The target was an FlgD/Vpr Ig-like domain-containing protein.

Target sequence: MSGRGLRYYLGYPEPNPSRGKVMVEYSVPEDVKVRLGVYDVAGRRVRDLVSGRVKAGIHRLEWDRRDVRGRLLPSGVYFLRLEAGEFRKTRKLLLLGR

Starting antibody Fv, with heavy (HC) and light (LC) chains each numbered sequentially: VH: QVQLVQSGAELKKPGASVKLSCKASGYTSNNISISWVKQATGQGLEWIGEINPLYGDTYYNEKFKGRATLTADKSTSTAYMELRSLRSEDSAVYFCARTEGISGQLIWGTGTTVTVSS VL: DIQMTQSPSSLSASVGDRVTITCKASDHIKNKLAWYQQKPGQAPRLLISGASTLQTGVPSRFSGSGTGKDYTLTISSLQPEDFATYYCQQSYGLSDTFGGGTKVEIK

Modelled complex:
């Protein structure tokens, strides 16, 4: 798929709003070091979803709504942020009560 | 933060293989890349490679390509390094480390001593 | 691979001395440089990331500087707990490389 993975991209989390698990898609056009993190409204990083090297292409992962200690995050507004090389993108995510 | 706990010391004969483990404590380990670094006694640090446990992608220092194999088990949050055809110069402490951020700095595990002797 | 030349390989110093350690990269590394402290029998400890960012919990007497190919770790006033070996690491390329280390010994 020559056109896919040729650009930096962070997709919208799905579902959004979410009562549980969240699917995240992103892409990078080259092998690169990335950080995909979840942040609260105070700007604190509550979870790293990806940290390290990734191959050029489209990447998908499932986040279970849990923080770094494995605890379910409370309802509220969160932000997904992709840092990849010099690319930066943030997506808003609303977590609802379970 | 994620802590990396490595397996215990290994004593091996030349020609054998060793498989070292690196278990991440805490919930975030499935998606955090793990690097492996060799330090022979009294020597500097040498990067072996990195694995992304989510996708299974691996990256190797050419010096170790063909002899080192990096794997990960997401269900146990454990990364592994297997080193084959051991020689006396493979005697070293082997560290695992998680890769932090886009700058790639390392947060190190406890280390495993491997001794290769006849 | 990008080679890291670290100097000096060892030095002797007294408590209170200013200590400077340098790393030179064989190619530009865009400040993707870390400094580590290692004591015997221990894993390396991250001191500085991104060439100049002091890690939480690291004393302010440690500082990092440099750009391009030339990077420096400075300890402004050496303390007894600072006698250790120090390493730089570049992480700009897909292969990481380390400097050869600098052993800081008590005079």
């Amino acid at each position: 798929m020559s056109g896919r993975g040729l650009r930096y991209y962070l997709g919208y989390p799905e579902p959004n709003p979410s009562r549980g698990k969240v699917m995240v898609e992103y892409s990078v056009p080259e092998d690169v070091k990335v950080r995909l993190g979840v942040y609260d409204v105070a700007g604190r990083r509550v979870r790293d979803l990806v940290s390290g090297r990734v191959k050029a292409g489209i990447h998908r992962l499932e986040w279970d709504r849990r923080d770094v200690r494995g605890r379910l995050l409370p309802s509220g507004v969160y932000f997904l942020r992709l840092e990849a090389g010099e690319f930066r993108k943030t997506r808003k995510l609303l977590l609802l009560g379970r | 933060q994620v802590q990396l706990v490595q397996s215990g010391a290994e004593l091996k004969k030349p020609g054998a293989s060793v498989k070292l483990s690196c278990k991440a404590s805490g919930y975030t380990s499935n998606n955090i890349s793990i690097s492996w670094v060799k330090q022979a006694t009294g020597q500097g640090l040498e990067w072996i490679g990195e694995i992304n446990p989510l996708y299974g992608d691996t990256y190797y220092n050419e010096k170790f390509k063909g002899r080192a194999t990096l794997t990960a088990d997401k269900s146990t949050s454990t990364a592994y390094m297997e080193l084959r055809s051991l020689r006396s110069e493979d005697s070293a402490v082997y560290f695992c480390a998680r890769t932090e951020g886009i700058s790639g700095q390392l947060i190190w595990g406890t280390g495993t001593t491997v001794t290769v002797s006849s | 691979d990008i080679q890291m030349t670290q100097s000096p390989s060892s030095l002797s110093a007294s408590v209170g001395d200013r200590v400077t350690i340098t790393c030179k990269a064989s190619d530009h590394i865009k400040n993707k440089l870390a400094w580590y402290q290692q004591k015997p029998g221990q894993a390396p400890r991250l001191l500085i990331s991104g060439a100049s960012t002091l890690q939480t919990g690291v004393p302010s007497r440690f500082s990092g500087s440099g750009t391009g190919k030339d990077y420096t770790l400075t300890i402004s006033s050496l303390q007894p707990e600072d006698f250790a070996t120090y390493y730089c690491q570049q992480s700009y390329g897909l292969s990481d490389t380390f400097g050869g280390g600098t052993k800081v010994e008590i005079k």

All structures and outcomes below were computed predictions, and no affinity was measured.

## Variant 1: LC D96F

Given LC D96F, the model expected greatly diminished binding. The CDR-L3 aspartate had formed salt bridges with target K33 and R53, and the variant yielded no reliable pose. Phenylalanine probably placed uncharged bulk where these basic side chains needed a countercharge. The starting design remained the baseline.

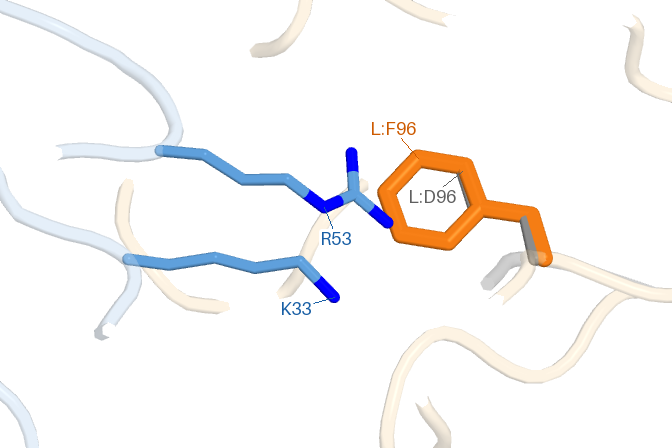
LC D96F laid onto the earlier pose, with the old side chain in gray, the new one in orange and target K33 and R53 in blue. Throughout, dashed lines are the polar contacts of just the one model drawn; the text goes by what most predictions agree on, which may be fewer bonds.

## Variant 2: HC G101R + LC L94Y

This variant's predicted affinity sank far below the baseline. HC G101 in CDR-H3 had hydrogen-bonded through its backbone to target S51, while LC L94 in CDR-L3 had touched target D31 and made a backbone hydrogen bond to R53. No convincing complex emerged. Arginine may have crowded the glycine's site, although the mutations were not separated. Neither was kept.

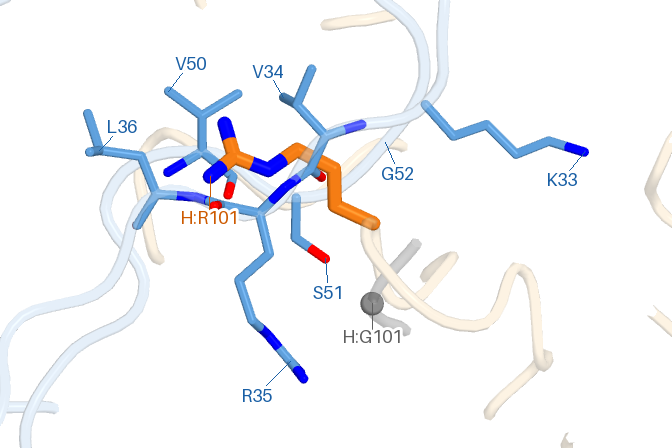
HC G101R laid onto the earlier pose, near target K33, R35 and S51.

## Variant 3: HC I102P + LC L94Y

HC I102P + LC L94Y was predicted to be favorable and became the baseline. In CDR-H3, HC I102 had rested against target V34, R35 and E83, whereas proline retained only E83. LC Y94 kept the backbone bond to target R53 but lost D31. Elsewhere, LC K32 gained a salt bridge with target E86, while HC S33 lost a hydrogen bond to target S51, and HC W47 and E50 stopped packing against target R53. The new bridge or a stiffer loop may have outweighed these losses, but neither mutation could be credited alone.

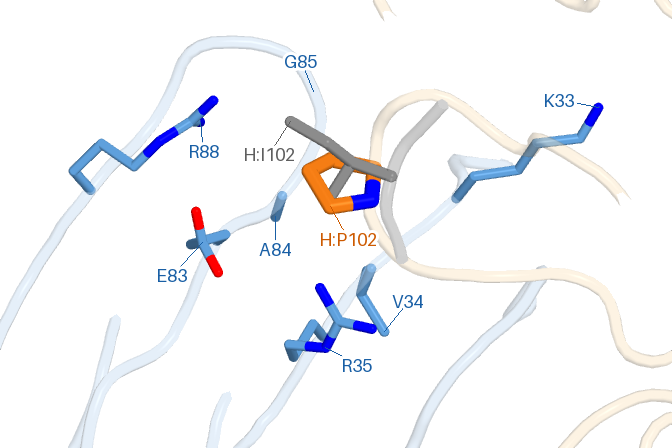
HC I102P with target V34, R35 and E83 among the surrounding residues.

## Variant 4: HC N52W

Predicted binding after HC N52W was much weaker. The CDR-H2 asparagine had hydrogen-bonded to the backbone of target R53, and with tryptophan the model could not place the antibody reliably. The large ring probably did not fit so close to the target strand. The baseline was retained.

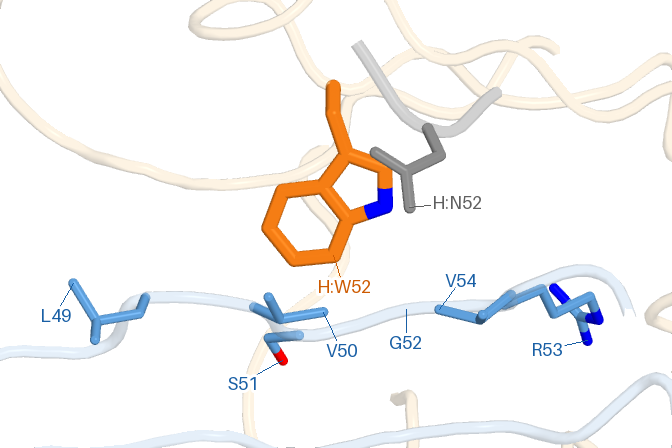
HC N52W beside target L49 through V54.

## Variant 5: HC N30T

With HC N30T, the model expected essentially unaltered binding. Neither asparagine nor threonine at this CDR-H1 position made a persistent target contact, which probably explained the tolerance. The mutation was not adopted.

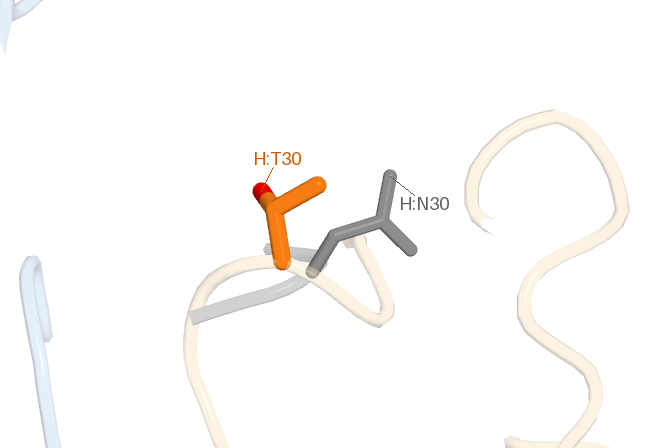
HC N30T, with no target residue close enough to be drawn.

## Variant 6: HC E100P

The HC E100P variant's predicted affinity fell well below the baseline, and it was discarded. The CDR-H3 glutamate had formed a salt bridge with target R35 while lying near the like-charged D48. Proline instead made backbone hydrogen bonds to target R35 and S51. These contacts alone did not explain the drop, which may have reflected proline's constraint on the loop.

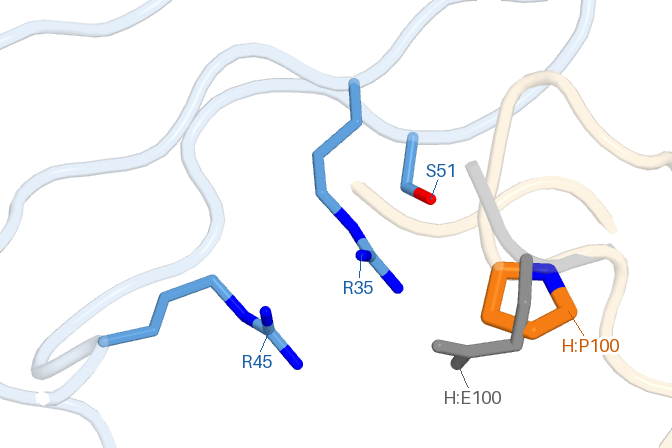
HC E100P with target R35, R45 and S51.

## Variant 7: HC T99I

HC T99I had no clear predicted effect and was not kept. Like threonine, isoleucine at this CDR-H3 position hydrogen-bonded through its backbone to target S51 and lay against G52, suggesting that the hydroxyl was dispensable. Other changes apparently balanced: HC E100 gained a salt bridge with target R45, HC E50 traded a hydrogen bond for packing at target R53, and HC Y59 lost packing against target K55.

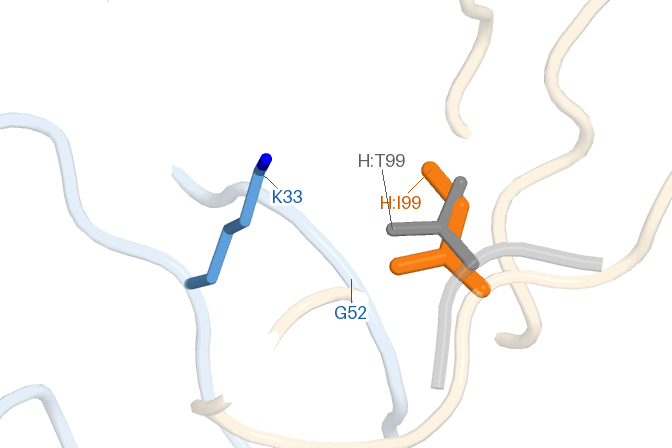
HC T99I with target K33 and G52.

## Variant 8: HC G104S

Binding after HC G104S was computed to be much weaker. The CDR-H3 glycine had only grazed target K33, whereas serine pressed against it. HC N31, I32 and W47 gained packing, but the salt bridge between LC K32 and target E86 disappeared. Even a small side chain may have disturbed a loop shape that relied on glycine. The baseline stood.

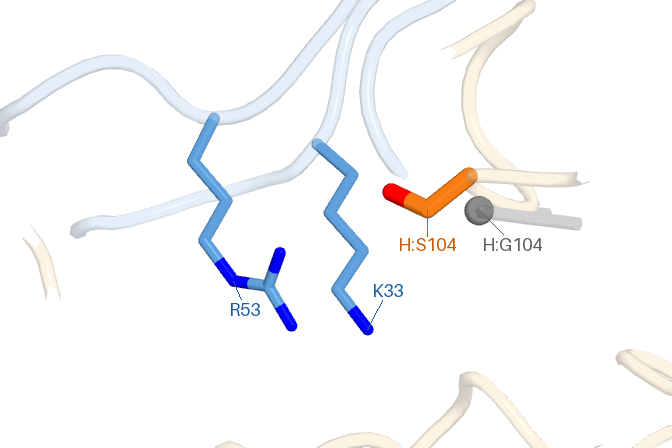
HC G104S with target K33 and R53.

## Variant 9: HC L54F

Given HC L54F, the model expected diminished binding, and leucine was retained. This CDR-H2 leucine had lightly brushed target L49, V50 and L61, while phenylalanine packed against L61. The closer hydrophobic contact did not account for the decline.

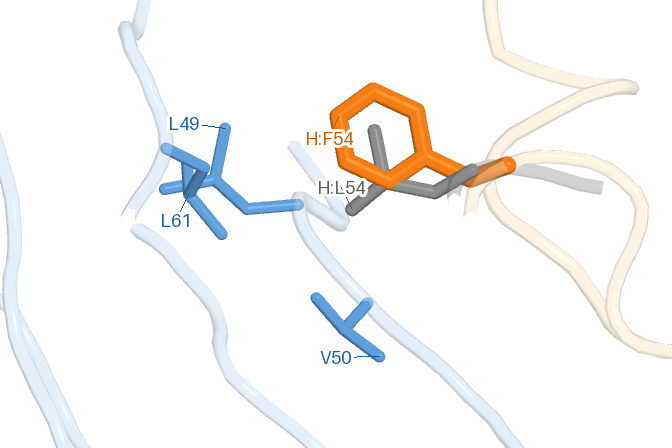
HC L54F with target L49, V50 and L61.

## Variant 10: HC Y59N + LC S91T

This variant's predicted affinity lay far below the baseline, and it was set aside. HC Y59 in CDR-H2 had packed against target R53 and K55 and hydrogen-bonded to the K55 backbone, but asparagine scarcely reached R53. In CDR-L3, LC T91 preserved serine's backbone bond to target K33. HC E50 and N52 lost their hydrogen bonds to the target R53 backbone, although LC G93 gained one to that residue and some packing appeared elsewhere. Removal of the aromatic ring was the likelier cause, but it was not isolated.

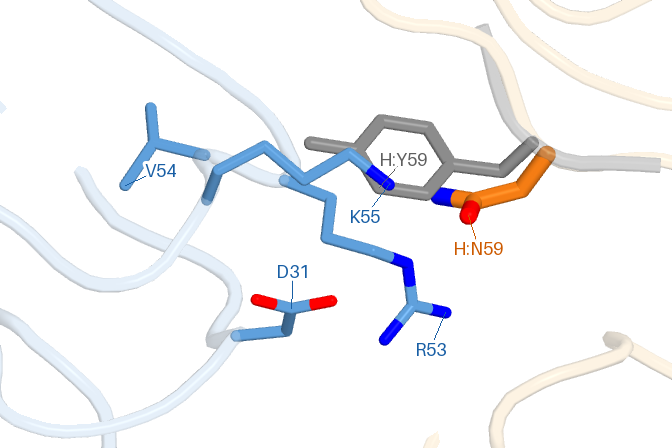
HC Y59N with target D31, R53, V54 and K55.

## Variant 11: HC S29E + HC E100Q

HC S29E + HC E100Q was predicted to be roughly neutral and was not carried forward. HC position 29, in CDR-H1, made no lasting target contact before or after. HC Q100 gave up the salt bridge and only skimmed target R35 and S51. The bridge therefore seemed dispensable, perhaps because removing the charge also relieved repulsion from target D48. This supported a backbone explanation for HC E100P.

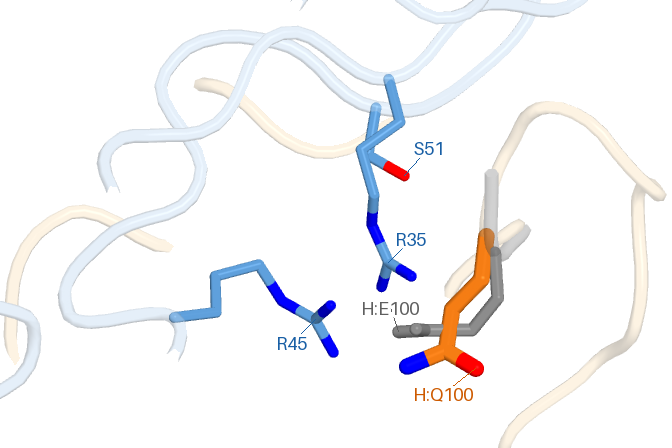
HC E100Q with target R35, R45 and S51.

## Variant 12: HC Y59D + LC Y94W

Modelled binding after HC Y59D + LC Y94W was far weaker. HC Y59 had lain against target R53 and K55, and LC Y94 had made a backbone bond to target R53, but the variant had no dependable pose. Aspartate's charge may have been a poor substitute for the ring, or tryptophan may have been too bulky. Both mutations were dropped.

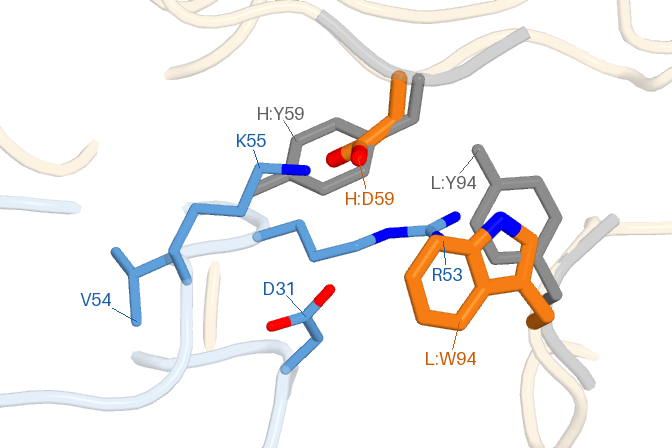
HC Y59D + LC Y94W laid onto the earlier pose, with target D31, R53, V54 and K55.

## Variant 13: HC Y27W

For HC Y27W, the model expected reduced binding, so tyrosine stayed. The CDR-H1 tyrosine had packed against target R47, R69 and G70. Tryptophan contacted target V68 and R69 instead, and HC S33 regained its hydrogen bond to the target S51 backbone. The larger ring apparently fitted less well between the target's strand and loop.

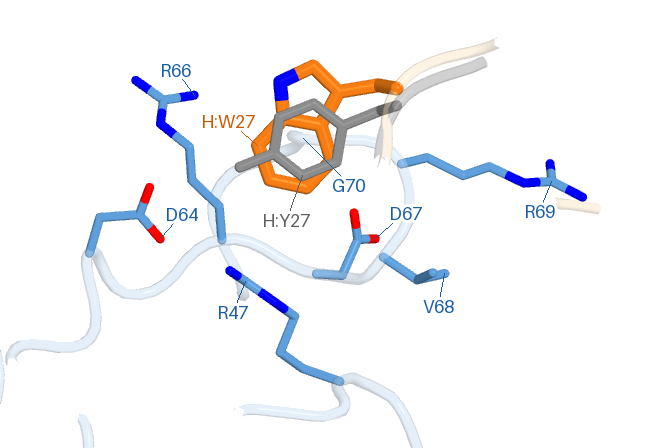
HC Y27W with target R47, D64 and R66 through G70.

## Variant 14: HC Y59E + LC Y94T

This variant's predicted affinity dropped far below the baseline, which was retained. The tyrosines had contacted target R53 and, for HC Y59, K55, and no credible pose remained once they were replaced. An acidic residue near these basic side chains was apparently insufficient, although the loss of either ring could have been responsible.

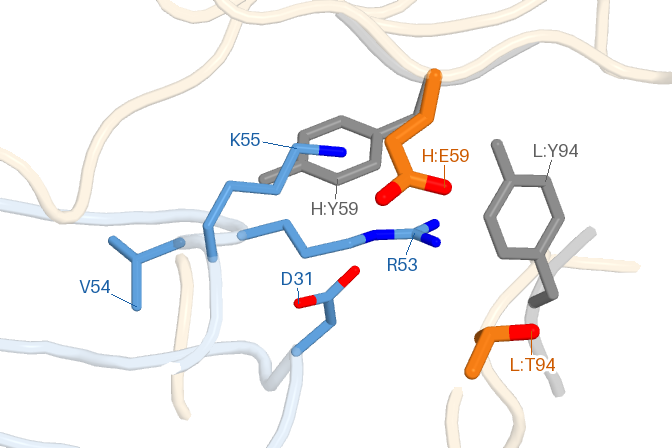
HC Y59E + LC Y94T laid onto the earlier pose, with target D31, R53, V54 and K55.

## Variant 15: HC S33G + HC N52K

HC S33G + HC N52K was predicted to be strongly unfavorable and was not adopted. HC S33 in CDR-H1 had paired backbone to backbone with target S51 and touched G52, whereas glycine held no stable contact. HC K52 bonded to the backbone of target S51, where asparagine had bonded to that of R53. The antibody took a different pose, suggesting that one or both original residues aligned it on this strand.

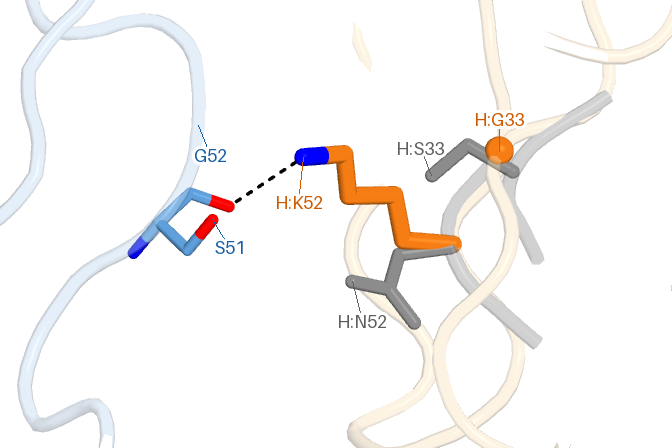
HC N52K + HC S33G with target S51 and G52, the old binder laid onto the new pose.

## Variant 16: HC Y59K + HC G104Y

Predicted binding after HC Y59K + HC G104Y was much weaker, and the baseline stood. HC Y59 had covered target R53 and K55, and HC G104 had just reached target K33. The model found no trustworthy pose for the variant. Lysine may have repelled its basic neighbors, and tyrosine added bulk where even serine had been unfavorable.

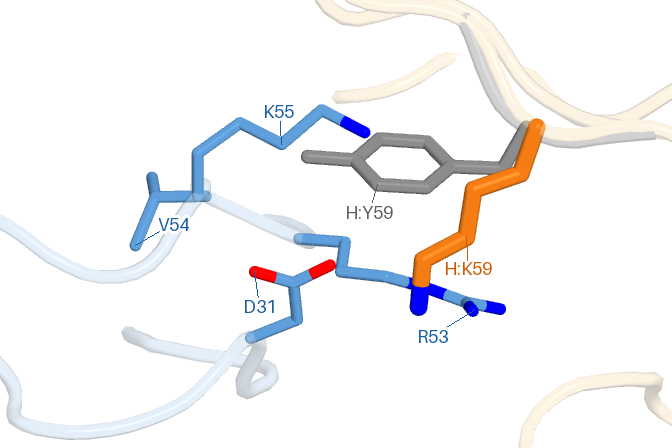
HC Y59K laid onto the earlier pose, with target D31, R53, V54 and K55.

## Variant 17: HC Y59F

Given HC Y59F, the model expected improved binding, and this variant became the baseline. Phenylalanine lost tyrosine's hydrogen bond to the target K55 backbone but extended its packing from R53 and K55 to D31 and V54. HC W47 and E50 again packed against target R53, and HC S33 recovered its hydrogen bond to target S51. The ring thus appeared to matter more than the hydroxyl, whose removal may have allowed a closer fit.

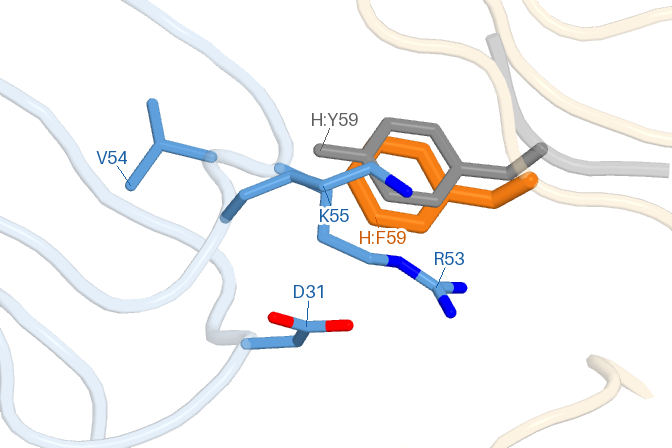
HC Y59F with target D31, R53, V54 and K55.

## Final design and target preferences

The best design combined HC Y59F + HC I102P + LC L94Y. Its interface was modelled with confidence, and its predicted binding was far better than that of the starting design.

Final sequence: VH: QVQLVQSGAELKKPGASVKLSCKASGYTSNNISISWVKQATGQGLEWIGEINPLYGDTFYNEKFKGRATLTADKSTSTAYMELRSLRSEDSAVYFCARTEGPSGQLIWGTGTTVTVSS VL: DIQMTQSPSSLSASVGDRVTITCKASDHIKNKLAWYQQKPGQAPRLLISGASTLQTGVPSRFSGSGTGKDYTLTISSLQPEDFATYYCQQSYGYSDTFGGGTKVEIK

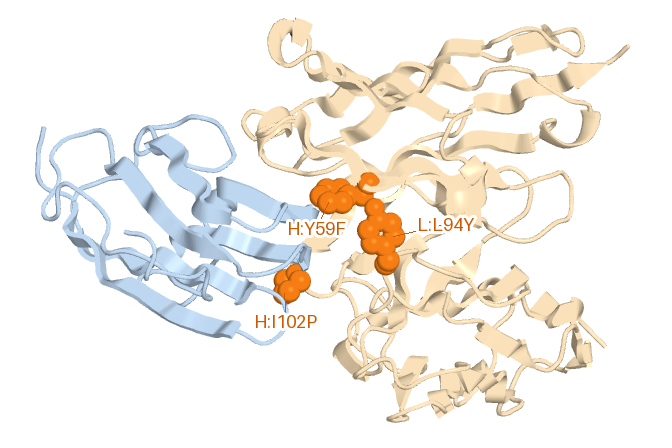
The final complex, with the target in pale blue, the binder in pale orange and side chains that differ from the start as orange spheres.

The predictions favored a binder aligned along target L49 to K55. HC N31, S33, T99 and G101 contacted target S51 through their backbones, while HC E50, HC N52 and LC Y94 held target R53. Small polar residues suited HC positions 33 and 52. An aromatic ring, preferably phenylalanine, suited HC position 59, against target D31 and R53 to K55. Every variant with a nonaromatic residue there fared much worse, although each carried a second mutation.

Around this strand, the predictions favored an acid at LC position 96 facing target K33, and tyrosine over tryptophan at HC position 27 by target R47 and the D64 to G70 loop. HC P102 and LC Y94 were favored as a pair, accompanied by a salt bridge from LC K32 to target E86. Mutations at HC positions 29, 30 and 99, and glutamine at 100, were tolerated without predicted gain.

The predictions argued against added bulk at HC positions 52, 54 and 104, and probably 101, and against proline at HC position 100. Preserving loop shape and close backbone contact appeared more useful than adding side-chain contacts.